Student: The target is a WhiB family transcriptional regulator from Streptomyces, or possibly one domain of it, with this sequence: MSTRGIGTDKTPDWRDQAVCRTRNPELWFPRGTTTDPDILQAEQAKATCRSCPVRMTCALWAIDQRIPDGIMGGLSPVQRTNIARRKKSERARELAVQAAWARDIRQPLVEAYLARTVQGDNGHVWWRLQKTSVVVAGRTLTPAQLAFEVGYGRPPEGHVKAICGQPHCSAPEHLADGQMRWDRDHMAAAA

The starting design is an 82-residue minibinder: MSEEERQKREFIEDFESLDDDDKEDLFYLAAVLYARGIISPPLTPEERAIFRAAIQNPDDPEVRDAFLRAVKARLEAELAAR

Computed backbone of the complex, before any changes:
């Protein structure tokens, strides 16, 4: 029964592509969930999983197998248990996994934005602090960059500019990145 | 059918076919669809108010439902114009 590994099977195991295979596996298994070190460890494991090319495959496998511990597919055991209990179809599970990933990334940005802005007249939003940079999740962002990512769910491509006539406005819907301005100019030309 | 048109139809199908529990997850993904440019600016004043509320109060079920309905209506209108 010990012929494993001698065979000529060339079919790749998706696990061979997992980023965590080249790292200390203990980092994905915090001892608890409530202390600051445990929380930071889990966040670091999730951040590494975000670059993993097989993270959806890993997440769905861990949910299906009911794996009770560890950060897998960028999800905590609680997140996986909640998905397994509430979602039965493959599509519903895929959506829930994607939503959990999006929420984990977006929540710090949204909190930083709301804490630093105030609503103005005519749909404008103003930055309420004198300091015009913010550090979130190890990234330094301008008010426009933060507002753009909060509103559009992605980092901007090129410079972010207000298109509402108020250059310091931080209302997401009043902002456009370089790509959006390029698309507008080419769509207008086609019309 | 373009990839953009496919994404619009997929959202509508998900909204119509998923139960209320699944629609919470769809809400978080709909914000990503807006971010990908599936919904082209400029937004109407009513749409802007709904989308801003979704940023400010994402855990309020009424806010989420209003957002989902607004996205669906916009996508249906854009598909009908083709």
């Amino acid at each position: 029964m010990s012929t494993r590994g001698i065979g000529t099977d060339k079919t790749p195991d998706w696990r061979d592509q997992a980023v965590c295979r080249t790292r200390n596996p203990e980092l994905w298994f915090p001892r608890g969930t409530t202390t600051d070190p445990d929380i930071l460890q889990a966040e670091q494991a999730k951040a590494t999983c975000r670059s993993c090319p097989v993270r959806m495959t890993c997440a769905l496998w861990a949910i299906d197998q009911r794996i009770p511990d560890g950060i897998m597919g960028g999800l905590s055991p609680v997140q996986r248990t909640n998905i397994a209990r509430r979602k039965k179809s493959e599509r519903a599970r895929e959506l829930a996994v994607q939503a959990a990933w999006a929420r984990d990334i977006r929540q710090p940005l949204v909190e930083a934005y709301l804490a630093r802005t105030v609503q103005g007249d005519n749909g404008h939003v103003w930055w309420r602090l004198q300091k015009t940079s913010v550090v979130v999740a190890g990234r330094t962002l301008t008010p426009a960059q933060l507002a753009f990512e909060v509103g559009y769910g992605r980092p901007p491509e090129g410079h972010v500019k207000a298109i509402c006539g108020q250059p310091h406005c931080s209302a997401p819907e009043h902002l456009a990145d370089g790509q959006m301005r390029w698309d507008r100019d080419h769509m207008a030309a086609a019309a | 059918m373009s990839e953009e048109e496919r994404q619009k139809r997929e959202f509508i199908e998900d909204f119509e076919s998923l139960d209320d529990d699944d629609k919470e997850d769809l809400f978080y993904l709909a914000a990503v669809l807006y971010a990908r440019g599936i919904i082209s600016p400029p937004l109407t004043p009513e749409e802007r108010a709904i989308f801003r509320a979704a940023i400010q109060n994402p855990d309020d079920p009424e806010v989420r439902d209003a957002f989902l309905r607004a996205v669906k209506a916009r996508l249906e209108a854009e598909l009908a114009a083709r």

Where does it sit?

Tutor: Its first two helices meet a largely helical stretch of the target, where basic K87, R91 and R103 flank L95, A96 and A99. Its third helix reaches the target's Q119, G123 and E173. Residues we name from 86 upward are the target's, and lower numbers are the binder's. All structures and binding effects here come from prediction, not laboratory measurement.

Student: Does R36G, in helix 2, cost us any binding?

Tutor: No, predicted binding improves, and this design becomes the incumbent, the best so far, on which the next is built. Neither arginine nor glycine touches the target steadily here, so the contacts don't explain the gain.

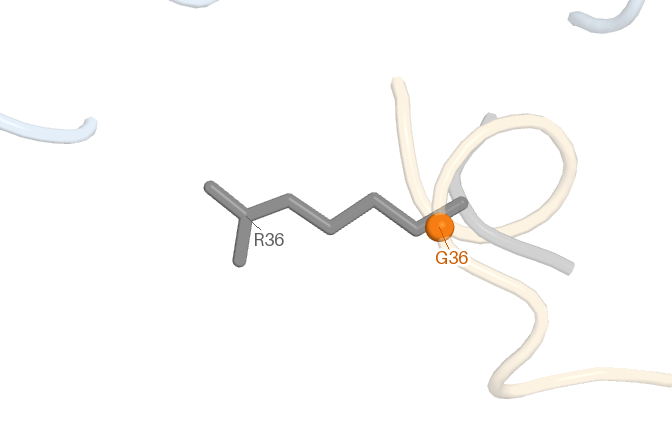
R36G, with no target residue near enough to draw; close-ups show old side chains gray, new ones orange and target residues blue. Dashes in these pictures mark polar contacts in a single prediction; some don't hold up in repeat predictions, and the text doesn't count them.

Student: Is E10K/L29E a favourable change?

Tutor: No, it is predicted to be unfavourable and is dropped. In helix 1, E10's salt bridge with the target's R91 gives way to a lysine near that same positive charge. In helix 2, E29 bridges to R91, replacing leucine's packing against Q98. Repulsion or lost packing could be responsible.

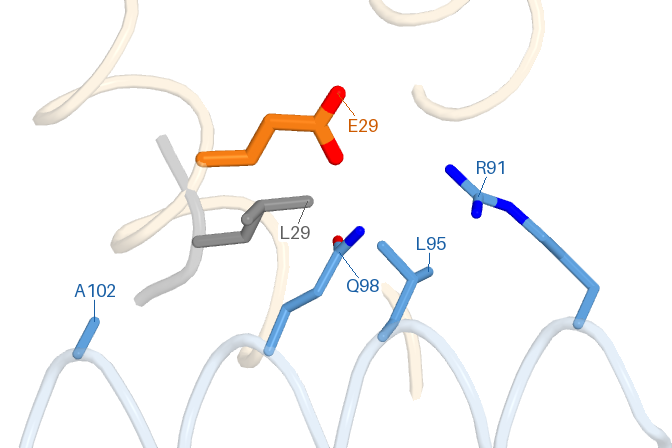
L29E with the target's R91, L95, Q98 and A102.

Student: How does predicted affinity change with Y28W?

Tutor: It rises, giving a new incumbent. Tyrosine in helix 2 lies against the target's A99 and R103; tryptophan keeps both and reaches R106. Its broader ring probably suits those long arginine side chains. The binder's A31 also gains packing on R106, and D59 a salt bridge with R103.

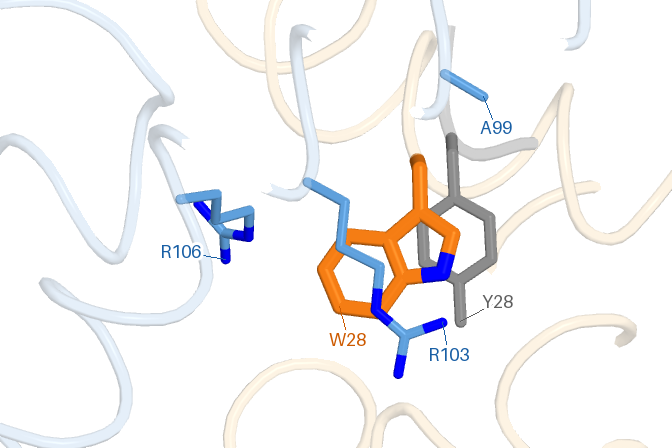
Y28W with the target's A99, R103 and R106.

Student: Is there a price for D25Y/L29K?

Tutor: Yes, a large predicted loss, so the incumbent stays. The variant cannot be placed confidently on the target. In the incumbent, helix 2's D25 pairs with K87 and nestles against L95, A96 and A99, while L29 only grazes the surface. A bulky ring may not fit, and lysine may be unwelcome beside a basic patch.

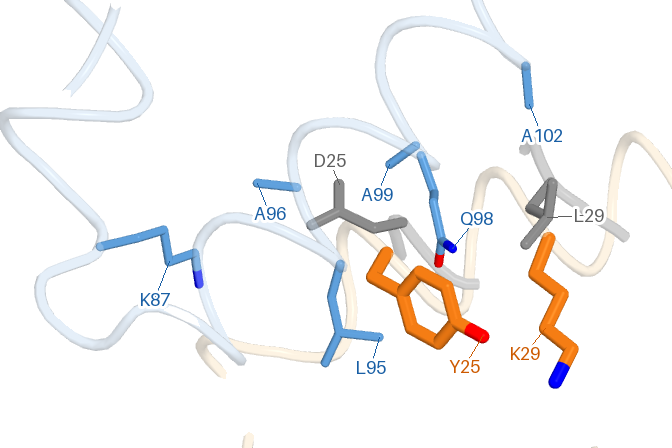
D25Y/L29K with the target's K87, L95, A96, Q98, A99 and A102.

Student: Is V32G/Q56E favourable?

Tutor: It is neutral in the prediction and isn't kept. Position 32 gives up packing on the target's A102 and R106, just brushing G153. In helix 3, E56 turns a faint contact with Q119 into a hydrogen bond, while R52 loses its own bond to Q119. These changes may offset each other.

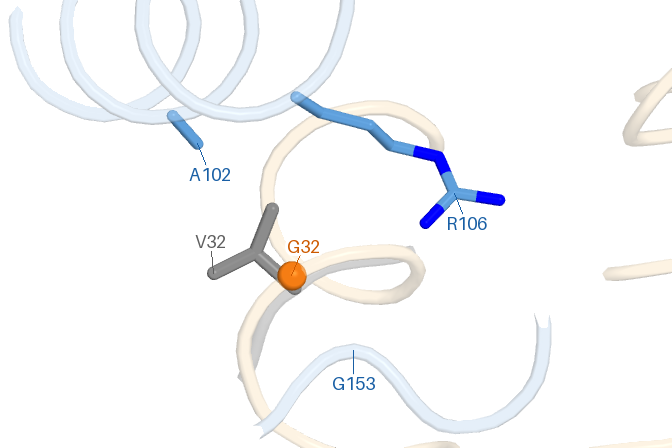
V32G with the target's A102, R106 and G153.

Student: What happens to predicted affinity with D14E/D25Q?

Tutor: It falls sharply, and the pair is discarded. No reliable pose emerges to show what becomes of D14's salt bridge with the target's R91, or D25's with K87. Both designs replacing D25 lose heavily, suggesting that a short acid matters there, though each carries a second substitution.

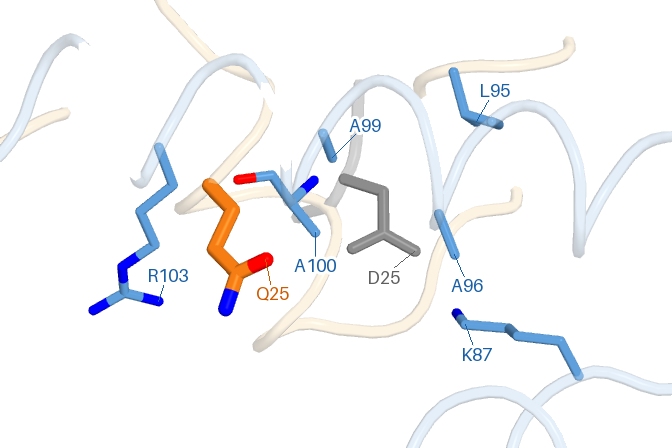
D25Q laid onto the earlier pose, with the target's K87, L95, A96, A99, A100 and R103.

Student: Do we lose binding with E10F/R48A?

Tutor: No, predicted binding holds, and the incumbent stands. F10 rests against the target's R91 in place of a salt bridge. In helix 3, A48 loses arginine's contact with E173, and R52 lets go of Q119 and G123. Position 10 apparently needn't be acidic.

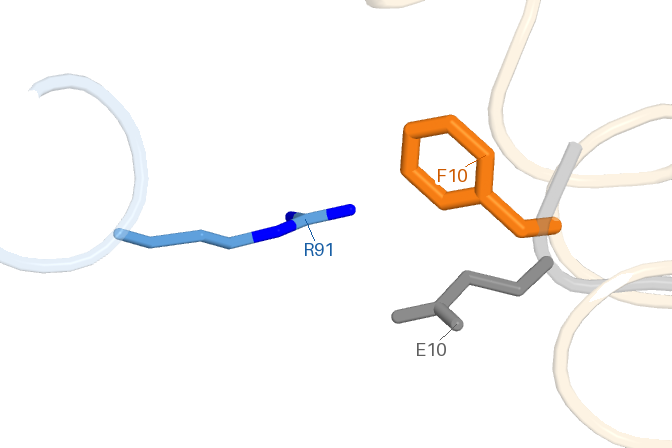
E10F with the target's R91, the old binder laid onto the new pose.

Student: Would D22E/D59E be favourable?

Tutor: It is predicted to be neither helpful nor harmful, and is left behind. In the loop, E59 preserves the salt bridge with the target's R103. In helix 2, E22 only skims K87, which D22 pairs with, and D14's bridge to R91 disappears. Retaining the negative charges may be enough.

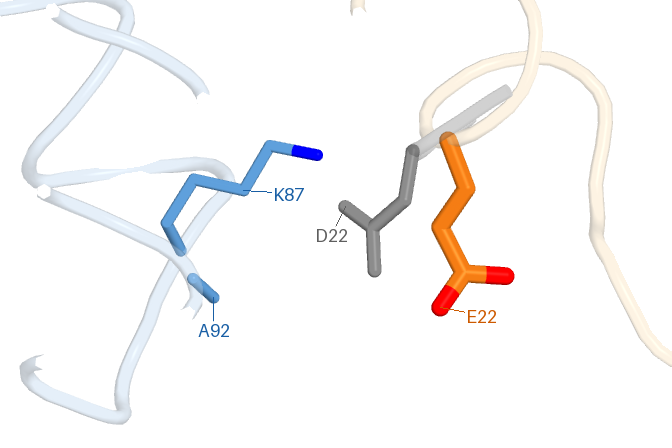
D22E with the target's K87 and A92.

Student: Describe predicted affinity after L29V/V32S.

Tutor: It rises, and both substitutions are carried forward. Where L29 only grazes the target, V29 packs against Q98 and A99. S32 keeps just light contact with A102 and R106, where valine packs. Smaller side chains may let helix 2 settle better, but neither substitution can be credited alone.

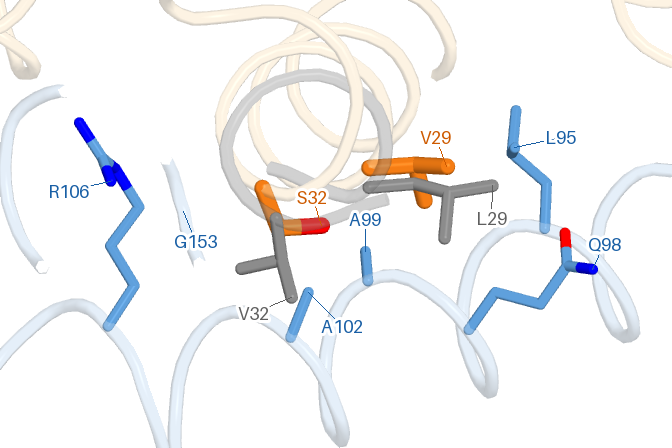
L29V/V32S with the target's L95, Q98, A99, A102, R106 and G153.

Student: Does A35V cost anything?

Tutor: No, computed binding holds, and we keep alanine. Late in helix 2, it brushes the target's G151, Y152 and G153, whereas valine makes no steady contact. The extra bulk finds nothing to grip.

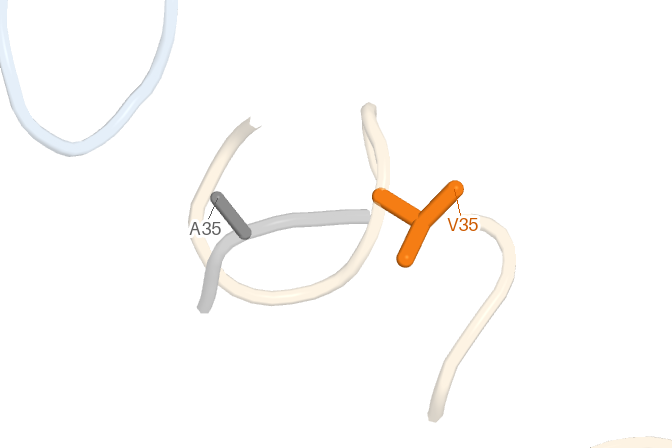
A35V, the old binder laid onto the new pose, with no target residue near enough to draw.

Student: Is D21E/I55L favourable?

Tutor: No, it is predicted to be unfavourable, so the incumbent remains. Early in helix 2, D21 bridges to the target's R86 and K87; E21 keeps only the R86 salt bridge, though it still touches K87. In helix 3, L55 adds V110 and L114 to isoleucine's partners, Y113 and V150. Meanwhile E24 loses its bridge to R103, and R52 its contacts with Q119 and G123, so the new packing may come at its neighbours' expense.

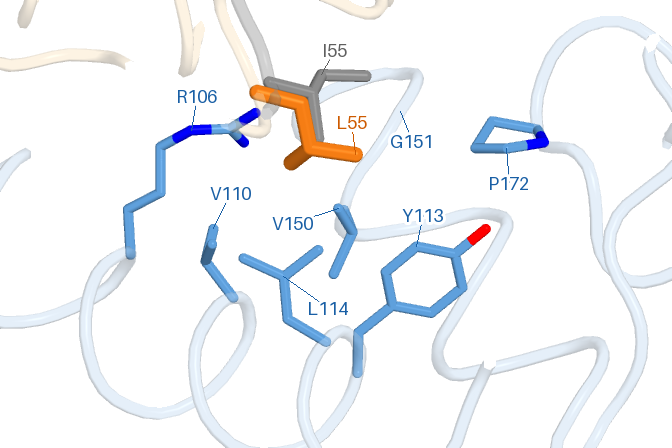
I55L with the target's R106, V110, Y113, L114, V150, G151 and P172.

Student: What does Q56S do to predicted affinity?

Tutor: It holds steady, and the substitution isn't adopted. Glutamine hydrogen-bonds to the target's Q119, while the shorter serine merely grazes L114. That bond seems to contribute little.

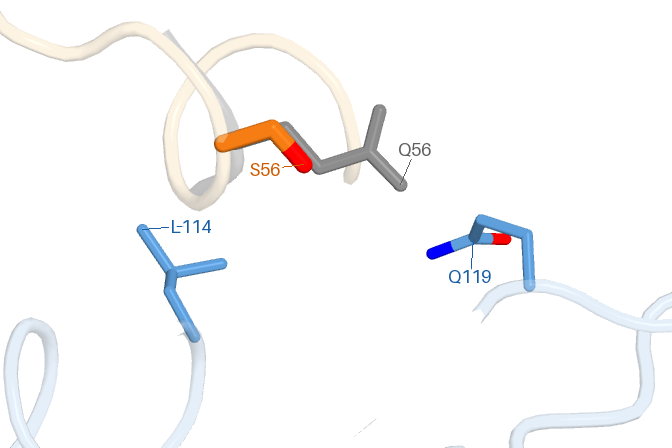
Q56S with the target's L114 and Q119.

Student: Does D59T sacrifice binding?

Tutor: No, predicted binding holds, leaving the incumbent in place. Threonine gives up the salt bridge with the target's R103 and makes no lasting contact instead, so this loop charge looks optional.

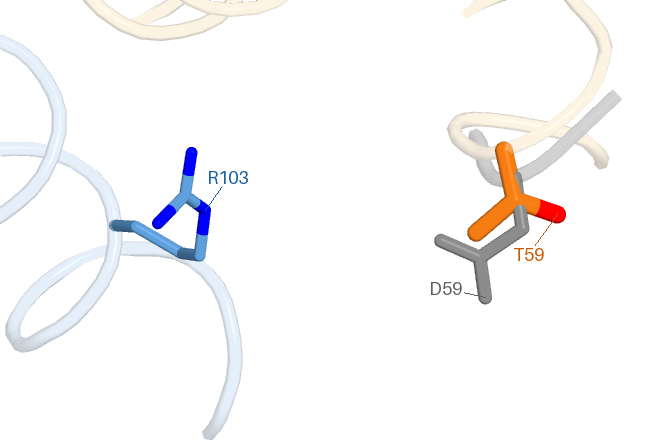
D59T with the target's R103.

Student: Is D21V/D22L favourable?

Tutor: No, it is predicted to be strongly unfavourable and is dropped. The two aspartates' salt bridges with the target's R86 and K87 vanish. V21 has a backbone hydrogen bond to K87, and L22 packs on K87 and A92. Hydrophobic side chains are probably poor replacements for both acids beside this positive patch.

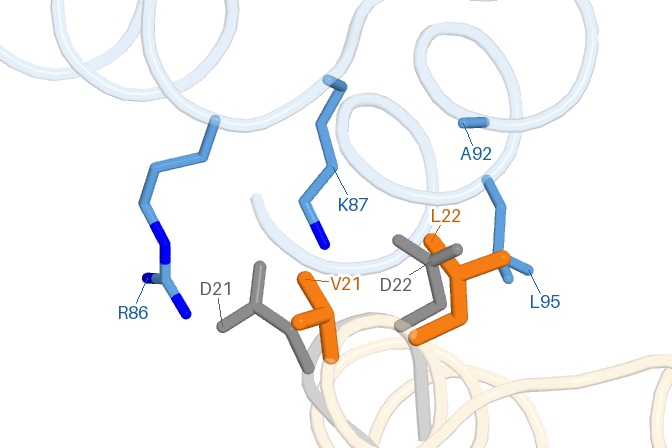
D21V/D22L with the target's R86, K87, A92 and L95.

Student: How does predicted affinity respond to D21N?

Tutor: It holds steady, and D21 stays. Asparagine, similar in shape but uncharged, trades both salt bridges for a backbone hydrogen bond to the target's K87. With D22 and D25 still present, this charge appears dispensable.

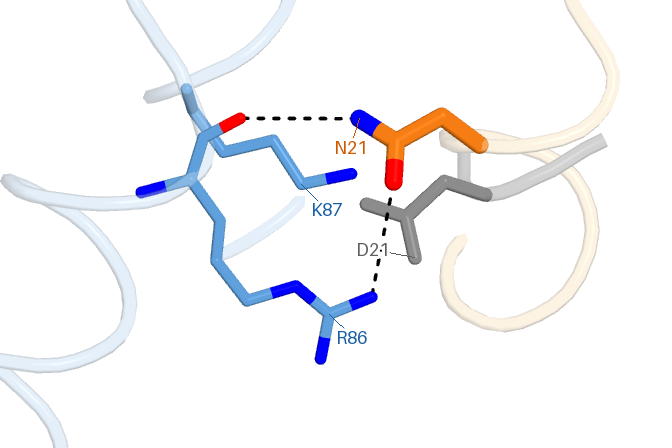
D21N with the target's R86 and K87.

Student: Is there a cost to D21Y?

Tutor: No, modelled binding holds, and the incumbent is unchanged. In place of the salt bridges, tyrosine hydrogen-bonds to the target's R86 and lies against R86 and K87; D59's bridge to R103 also goes. Since position 21 tolerates this, the D21V/D22L loss may stem from L22 or from removing both acids together.

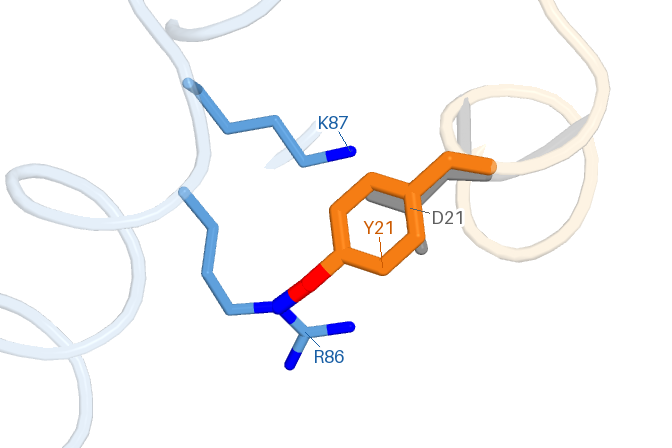
D21Y with the target's R86 and K87.

Student: Is L33K/R52Y favourable?

Tutor: Yes, it is predicted to be favourable and becomes the incumbent. Position 33, in helix 2, has no steady target contact either way. R52 hydrogen-bonds to the target's Q119 and G123 backbone and forms a salt bridge with E173. Y52 instead packs on Q119, V125 and E173, hydrogen-bonding to E173. The binder's I39 gains packing on G151, Y152 and P172, while Q56 loses its bond to Q119. A ring with a polar tip plausibly suits this mixed surface, though K33 may contribute.

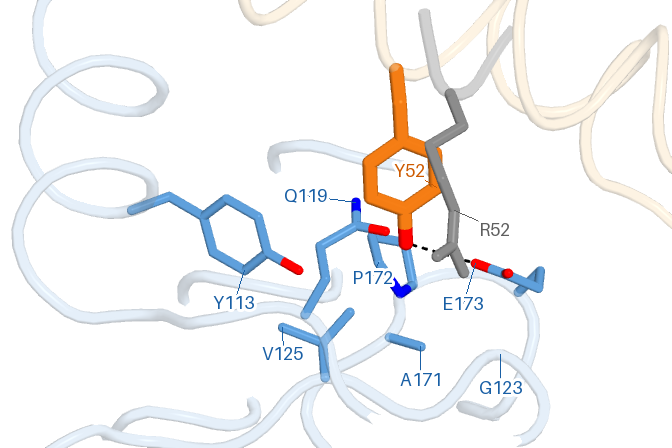
R52Y with the target's Y113, Q119, G123, V125, A171, P172 and E173.

Student: Which design is best overall?

Tutor: That one, combining Y28W/L29V/V32S/L33K/R36G/R52Y. It ranks far above the start in predicted binding, with a confidently modelled interface: MSEEERQKREFIEDFESLDDDDKEDLFWVAASKYAGGIISPPLTPEERAIFYAAIQNPDDPEVRDAFLRAVKARLEAELAAR

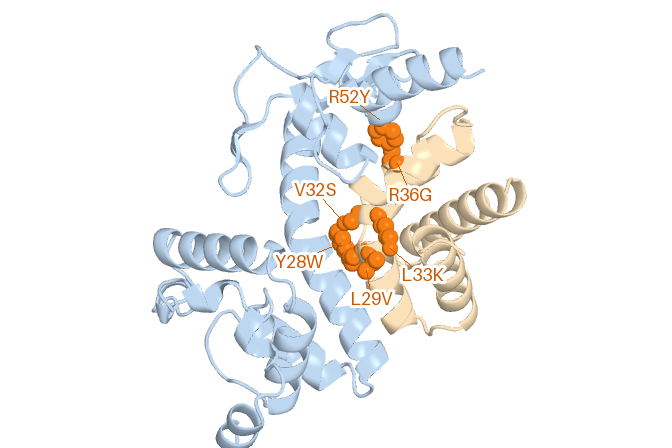
The final complex, target pale blue and binder pale orange, with side chains that differ from the start as orange spheres.

Student: So what does this target want from a binder?

Tutor: The predictions favour acids facing its basic patch: D25 and D22 at K87, with D14 at R91. Along helix 2 they favour a broad aromatic at 28 against A99, R103 and R106, and compact V29 paired with S32. They also favour glycine at 36, whose backbone hydrogen-bonds to the target's G151 in the final model. Further along, I39, F51 and I55 supply hydrophobic packing around V150, G151 and P172, while Y52 lies against Q119, V125 and E173.

Positions 21, 35, 56 and 59 each tolerate some change alone. The predictions argue against replacing D25, making both 21 and 22 hydrophobic, putting a charge at 29, or combining E21 with L55, although every one of these warnings rests on paired substitutions.